Client: A methionine on one of the target's helices lies against several binder side chains at once. What are we looking at around it? The target is ferrous iron transport protein A: MKNLREAKIGETVTVVKLRGEGAVKRRIMDMGLTKGATVYIRKVAPLGDPIEVTVRGYELSLRKADAELIDVE

The starting binder is this nanobody: EVQLVESGGGLVQPGGSLRLSCAASGGGSPIKTMGWFRQAPGKEREFVAAIGWRSGGTAYADSVKGRFTISADNSKNTAYLQMNSLKPEDTAVYYCAKIRLLFEYDWGQGTLVTVSS

Predicted complex (target, then binder):
């Protein structure tokens, strides 16, 4: 199962499923990382964490641990 | 360090409108994404809206979609939140934020919005 943490720079992926519960899941959804959303991997920081994506036309950076909660295809 | 100053809060009746402003100044790195959050008494701070500073792309919490509009004026280093069709449930301190990460933000001081008859 591929998650957003595993996506490579320059790759565009589509959100399939959100893991996690409660406030964490709600924040992920609210900020646009919902099923069917297209996510482009823009940058990965020098130590591999965080990652910066484009979603819904705006930039959002995530810790790799949070990116693991987002299944993509 | 970025400084964020919110204004425009106040008391308004249900169904009314308010426009919040967030002026940004200082800071080491350019703003990429700005947002609005809110915190009602006894509750955790929750996301309201975000905007890409240059791109203009937006995201909204489900509870405010269709009623609130986030915008930005880059020439004034200012973000806005137009709040329409206000409900008592919207009562909260509203915070502007520079969004660095999904869960890491630089916060303003907050502006109180009270929606009550």
């Amino acid at each position: 199962m591929k998650n957003l943490r595993e996506a490579k720079i320059g790759e565009t992926v589509t959100v399939v499923k959100l893991r996690g519960e409660g406030a964490v899941k709600r924040r992920i959804m609210d900020m646009g990382l919902t099923k069917g959303a297209t996510v482009y991997i823009r940058k990965v920081a020098p130590l591999g964490d965080p990652i910066e994506v484009t979603v819904r036309g705006y930039e959002l950076s995530l810790r790799k641990a949070d990116a693991e909660l987002i299944d993509v295809e | 360090e970025v400084q964020l100053v919110e204004s425009g809060g106040g008391l308004v009746q249900p169904g009314g409108s308010l426009r919040l402003s967030c002026a940004a100044s200082g800071g080491g790195s350019p703003i990429k994404t700005m947002g609005w959050f809110r915190q009602a008494p006894g509750k955790e701070r929750e996301f309201v809206a975000a905007i890409g500073w240059r791109s203009g792309g937006t995201a909204y919490a489900d509870s405010v979609k269709g009623r609130f509009t986030i915008s930005a004026d880059n020439s004034k280093n200012t973000a806005y939140l137009q709040m329409n069709s206000l409900k008592p449930e919207d009562t909260a301190v509203y915070y502007c934020a520079k969004i660095r990460l999904l869960f890491e933000y630089d916060w303003g001081q907050g502006t109180l919005v009270t929606v009550s008859s």

Consultant: That is target M31, in a site that also includes a strand running through Y58 to L62. Every structure and outcome here is a model's prediction, with no binding measurements behind it. Numbering is sequential along each chain, not by an antibody scheme, and each candidate is compared with the incumbent, the best design so far.

Client: How does the binder replacement T33R, in CDR1, rank against the starting design?

Consultant: The starting design is predicted to bind more strongly. Its threonine rests against target Y58 and hydrogen-bonds to the backbone of E59. Arginine keeps that bond but leaves Y58 for E59 and L60, so a long side chain may fit this spot less well.

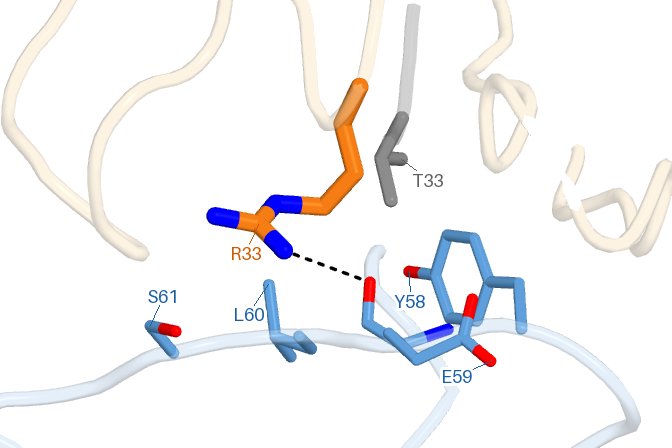
T33R beside target Y58, E59 and L60, with the old side chain gray, the new one orange and target residues blue. In every panel, a dashed line is a polar contact in that particular model; a bond that most other predictions lack is treated as absent in the text.

Client: Does L102K, in CDR3, disrupt association with the target?

Consultant: Yes, severely, according to the prediction. Leucine contacts target M31, L62 and D66 while its backbone pairs with that of S61. The lysine candidate has no reliable bound structure, so I can only infer that a charge is unwelcome on this largely nonpolar patch.

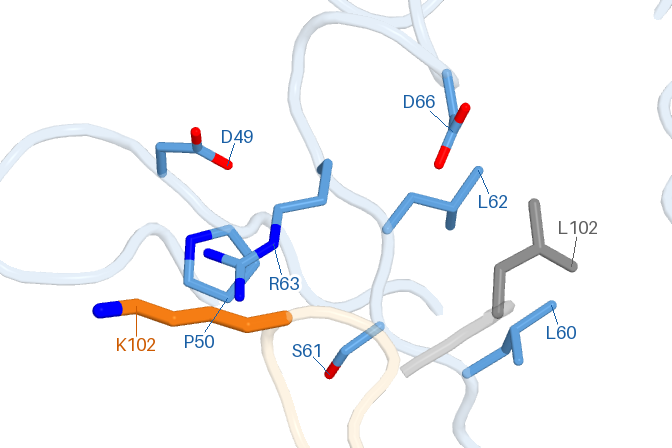
L102K laid onto the earlier design's pose, near target S61, L62 and D66.

Client: Does the I99V candidate bind less or more avidly than the incumbent?

Consultant: Less avidly, as modelled. This CDR3 isoleucine leans on target M31, whereas valine, one carbon smaller, only grazes M31 and L60. Binder L102 picks up a contact with target L60, apparently too little to compensate.

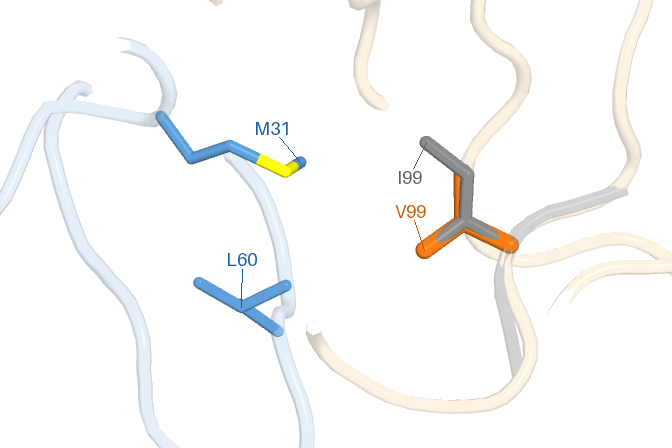
I99V with target M31 and L60.

Client: Does A59L, in CDR2, favour binding or disfavour it?

Consultant: It is predicted to favour binding, and this candidate becomes the incumbent. Alanine already touches target M31 and Y58; leucine keeps both and reaches R56, probably filling the space between them better. Elsewhere, the backbone of binder S55 gains a hydrogen bond to target E59 and binder F103 meets target I28, though binder I99 and L102 lose touch with M31 and D66, respectively.

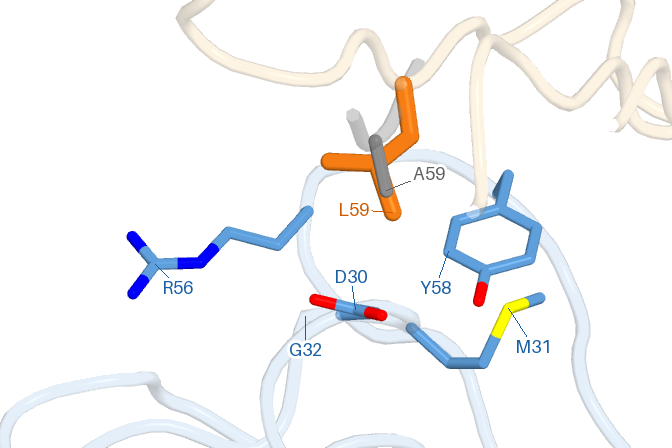
A59L among target M31, R56 and Y58.

Client: Which binds more strongly, L59S or the incumbent?

Consultant: The incumbent, by prediction. Serine hydrogen-bonds to the backbone of target D30 and still touches Y58, but gives up M31 and R56. The new polar bond seems a poor trade for leucine's nonpolar coverage.

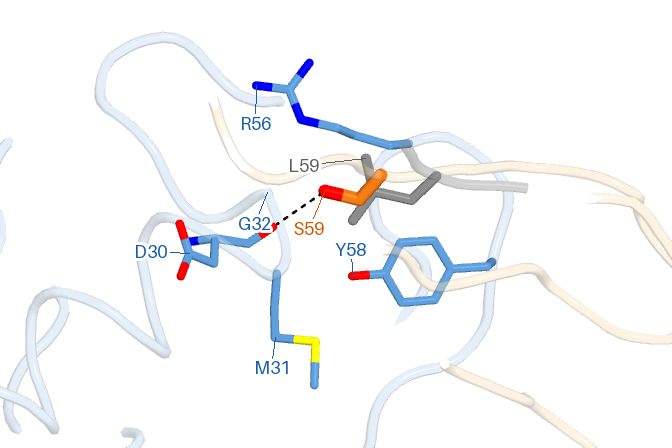
L59S with target D30, M31, R56 and Y58.

Client: Does L59M disrupt association?

Consultant: Yes, the computed association is weaker. Methionine retains target M31, R56 and Y58 and even adds G32, so the contacts do not explain the loss. Its more flexible chain may cost more to hold in place.

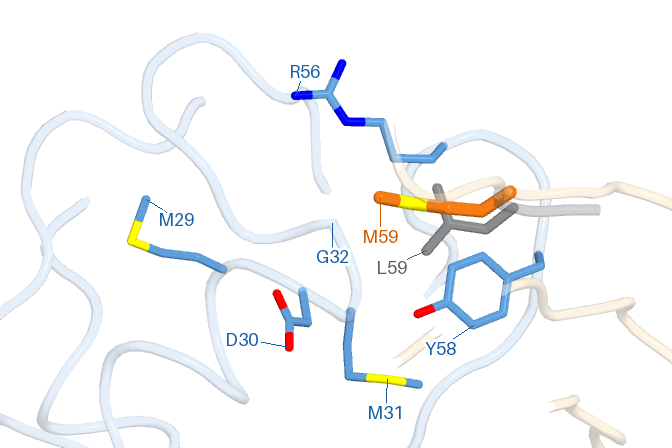
L59M near target M31, G32, R56 and Y58.

Client: Is binding less or more avid with T33K?

Consultant: Far less avid in the prediction. Lysine preserves threonine's contact with target Y58 and its bond to the E59 backbone, and adds L60. However, binder S55 loses its backbone bond to E59, and binder L101 comes away from target L62. Accommodating the long, charged chain may unsettle its neighbours, though that hardly accounts for so large a drop.

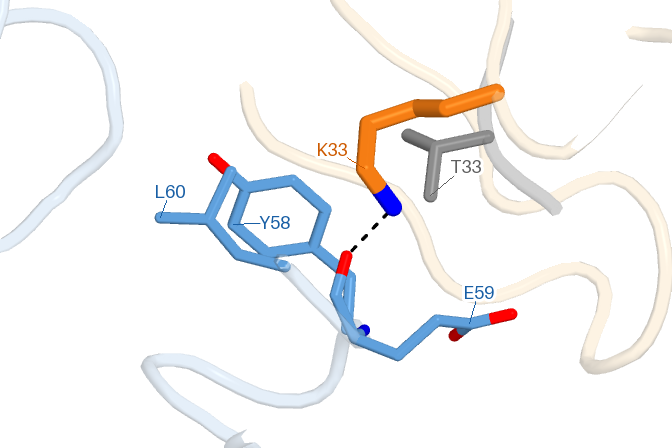
T33K beside target Y58, E59 and L60.

Client: Does L102W favour binding or disfavour it?

Consultant: It strongly disfavours predicted binding. In the incumbent, leucine nestles among target I28, M31 and L62, with its backbone bonded to S61. With tryptophan, the binder cannot be placed with confidence. The double ring is plausibly too bulky for that space.

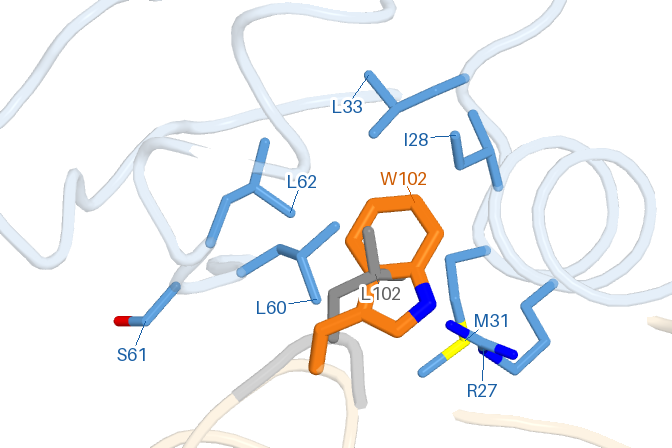
L102W with target I28, M31, S61 and L62.

Client: Rank G52Y, in CDR2, against the incumbent.

Consultant: The incumbent is expected to bind much more strongly. Glycine only brushes target Y58 and E59, while tyrosine lies against both and hydrogen-bonds to E59. Binder K32 also gains a bond to target S61, but the backbone bond from binder S55 to E59 disappears. The added contacts do not explain the result; perhaps the loop needs glycine's small size or backbone freedom.

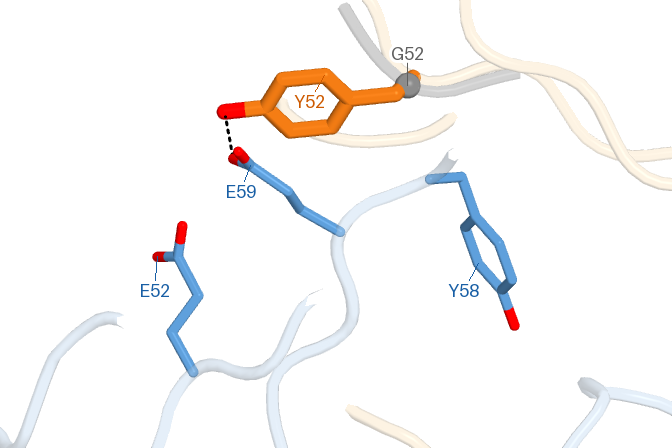
G52Y near target E52, Y58 and E59.

Client: Does S55R, in the same loop, disrupt association?

Consultant: Yes, modelled association suffers. Serine hydrogen-bonds to target E59 through both its backbone and its hydroxyl. Arginine loses both bonds and settles against target G57, whose backbone now pairs with the binder's own G57. Although arginine and glutamate carry opposite charges, no salt bridge appears, which suggests that serine's short reach matters more.

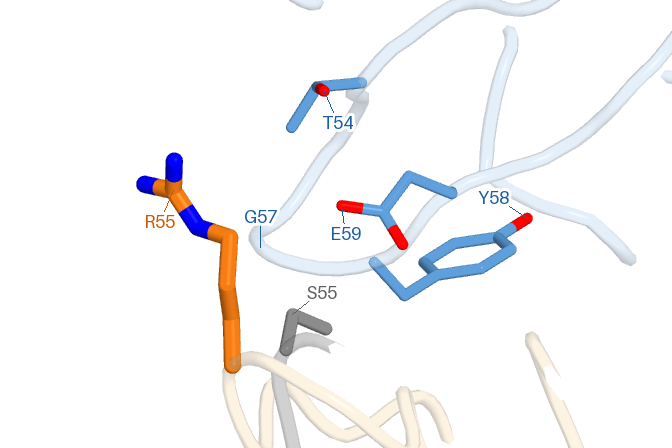
S55R with target G57, Y58 and E59.

Client: Does the L102N candidate bind less or more avidly?

Consultant: Much less avidly, the model predicts. Asparagine is close to leucine in size, but its polar amide is an unlikely partner for target I28, M31 and L62. There is no trustworthy pose to inspect, yet the result suggests that size alone is not enough here.

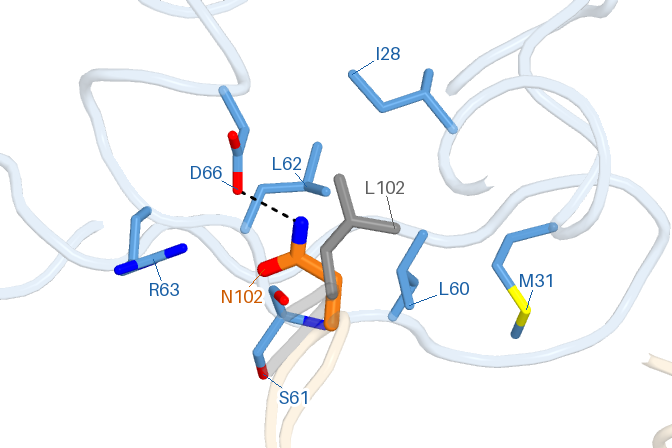
L102N with target I28, M31, S61 and L62.

Client: And does L102F favour binding or disfavour it?

Consultant: It heavily disfavours computed binding. Phenylalanine keeps the backbone pairing with target S61 and the contact with L62, but loses I28 and M31. Hydrogen bonds from the binder's S55 backbone to target E59 and from binder Y105 to target R27 also go. Being nonpolar seems insufficient without leucine's compact, branched shape.

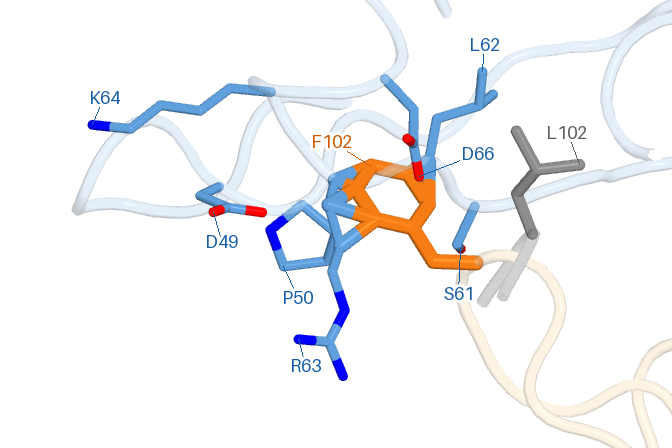
L102F near target P50, S61, L62 and R63.

Client: Between T33L and the incumbent, which binds more strongly?

Consultant: The incumbent has the stronger predicted binding. Leucine still touches target Y58 but has no hydroxyl to bond with the E59 backbone, and binder S55 loses its backbone bond to E59 too. Taken with arginine and lysine, this suggests that the position suits a side chain that is both small and able to hydrogen-bond.

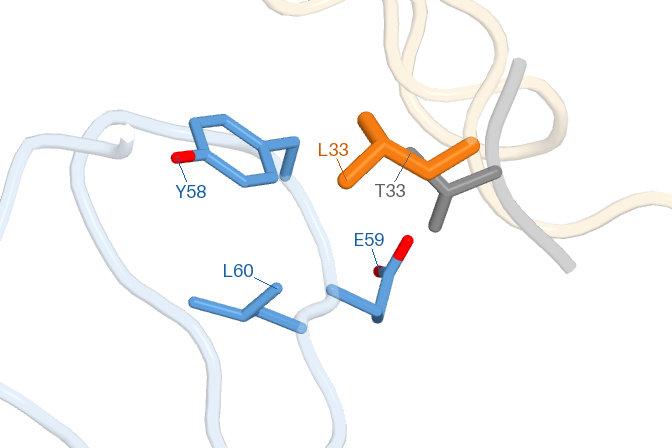
T33L beside target Y58, E59 and L60.

Client: Does L101F, in CDR3, disrupt association?

Consultant: No, it is predicted to promote association, and it joins A59L in the incumbent. Leucine contacts target P50, S61, L62 and R63; phenylalanine keeps all but L62. With no new partner, the contacts alone do not explain the gain. A flat ring may simply sit better against the proline and the arginine's long side chain.

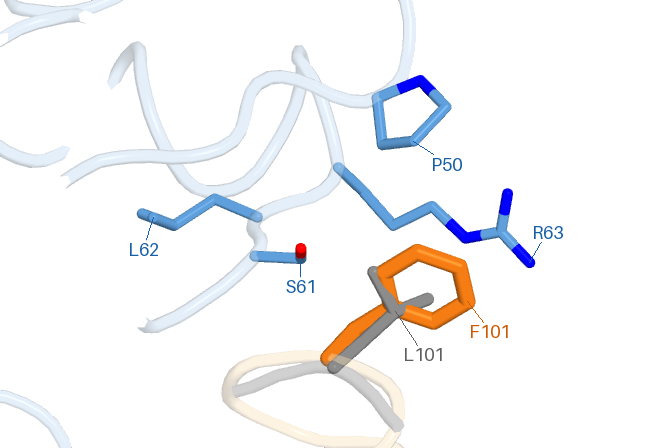
L101F among target P50, S61, L62 and R63.

Client: With G57F in the binder's CDR2, is binding less or more avid?

Consultant: Far less avid, as computed. The binder's glycine scarcely meets target G57 and Y58. Phenylalanine presses on target G57, and the backbones of binder W53 and R54 lose their hydrogen bonds to target E59. I infer that making room for the ring disturbs the loop.

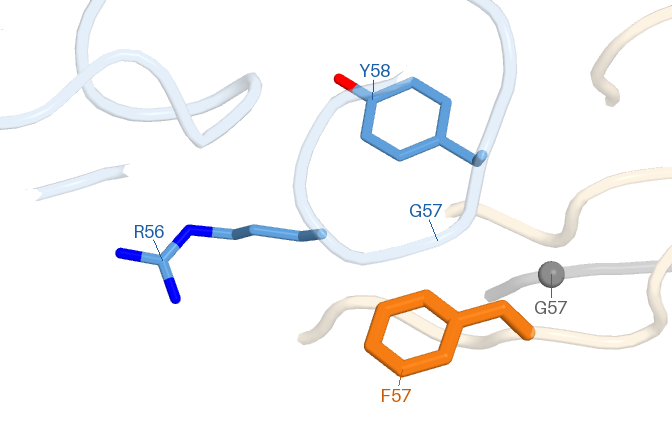
Binder G57F with target R56, G57 and Y58.

Client: Does S55K favour binding or disfavour it?

Consultant: It disfavours binding in the model. Like arginine, lysine exchanges serine's bonds to target E59 for a contact with target G57. Binder W53 and R54 also lose their backbone bonds to E59. Both long, positive replacements seem to spoil the way this loop cradles the glutamate.

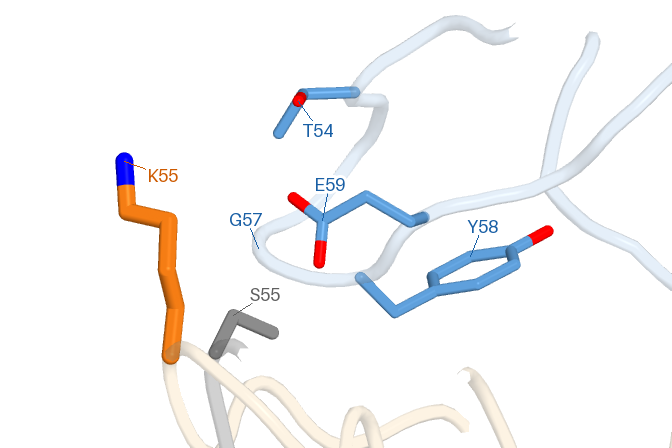
S55K with target G57, Y58 and E59.

Client: How does L59I rank against the incumbent?

Consultant: Their predicted binding looks equivalent, so leucine stays. Isoleucine touches the same target residues, M31, R56 and Y58, and binder I99 regains its contact with M31. Either branched, nonpolar side chain appears to serve.

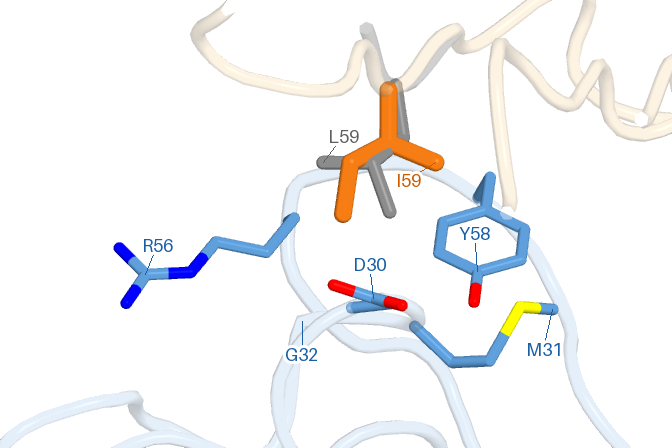
L59I among target M31, R56 and Y58.

Client: Does Y105F, in CDR3, disrupt association?

Consultant: No, modelled association is promoted, and the replacement is kept. Tyrosine both lies against target R27 and hydrogen-bonds to it; phenylalanine keeps the packing without the hydroxyl. Binder L102 now touches R27 and bonds to it through its backbone. Removing the hydroxyl may free the arginine to engage the loop more closely.

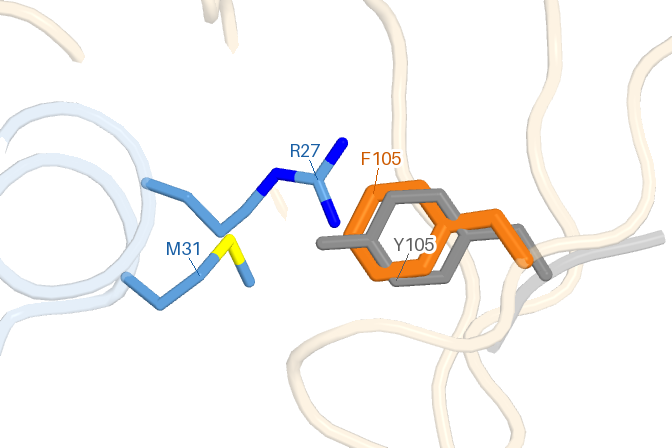
Y105F beside target R27 and M31.

Client: Which design comes out best overall?

Consultant: The one carrying A59L+L101F+Y105F, which is predicted to bind far better than the starting design and has a confidently modelled interface. Its sequence is: EVQLVESGGGLVQPGGSLRLSCAASGGGSPIKTMGWFRQAPGKEREFVAAIGWRSGGTLYADSVKGRFTISADNSKNTAYLQMNSLKPEDTAVYYCAKIRFLFEFDWGQGTLVTVSS

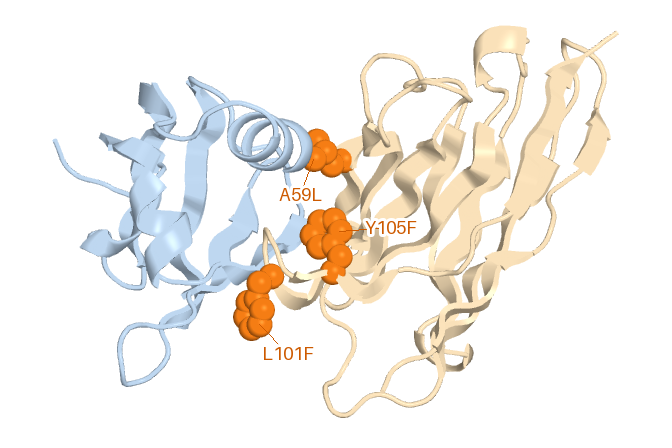
The whole final complex, with the target pale blue, the binder pale orange and the side chains of A59L+L101F+Y105F as orange spheres.

Client: What does this target want from a binder?

Consultant: The predictions favour a closely fitted, mostly nonpolar CDR3. At its centre, binder L102 contacts target R27, I28, M31 and L62 and pairs with the backbone of S61. Aromatic rings suit the positions around it: binder F101 against target P50 and R63, and binder F105 against target R27. At binder position 99, isoleucine is preferred to valine. Binder F103 and F47 add packing, and binder E104 and E44 form salt bridges with target R63 and R26, respectively, though no candidate tests those positions.

In CDR2, the predictions favour leucine or isoleucine at binder position 59, spanning target M31, R56 and Y58, over alanine, serine or methionine. Around target E59 they favour small polar residues, with binder T33 bonding to its backbone and binder S55 to its side chain.

They argue against charged, polar or aromatic replacements for binder L102, rings in place of the binder's glycines at 52 and 57, and long positive side chains at 33 and 55. A larger side chain is best avoided where its extra contacts come at the cost of the hydrogen bonds around target E59.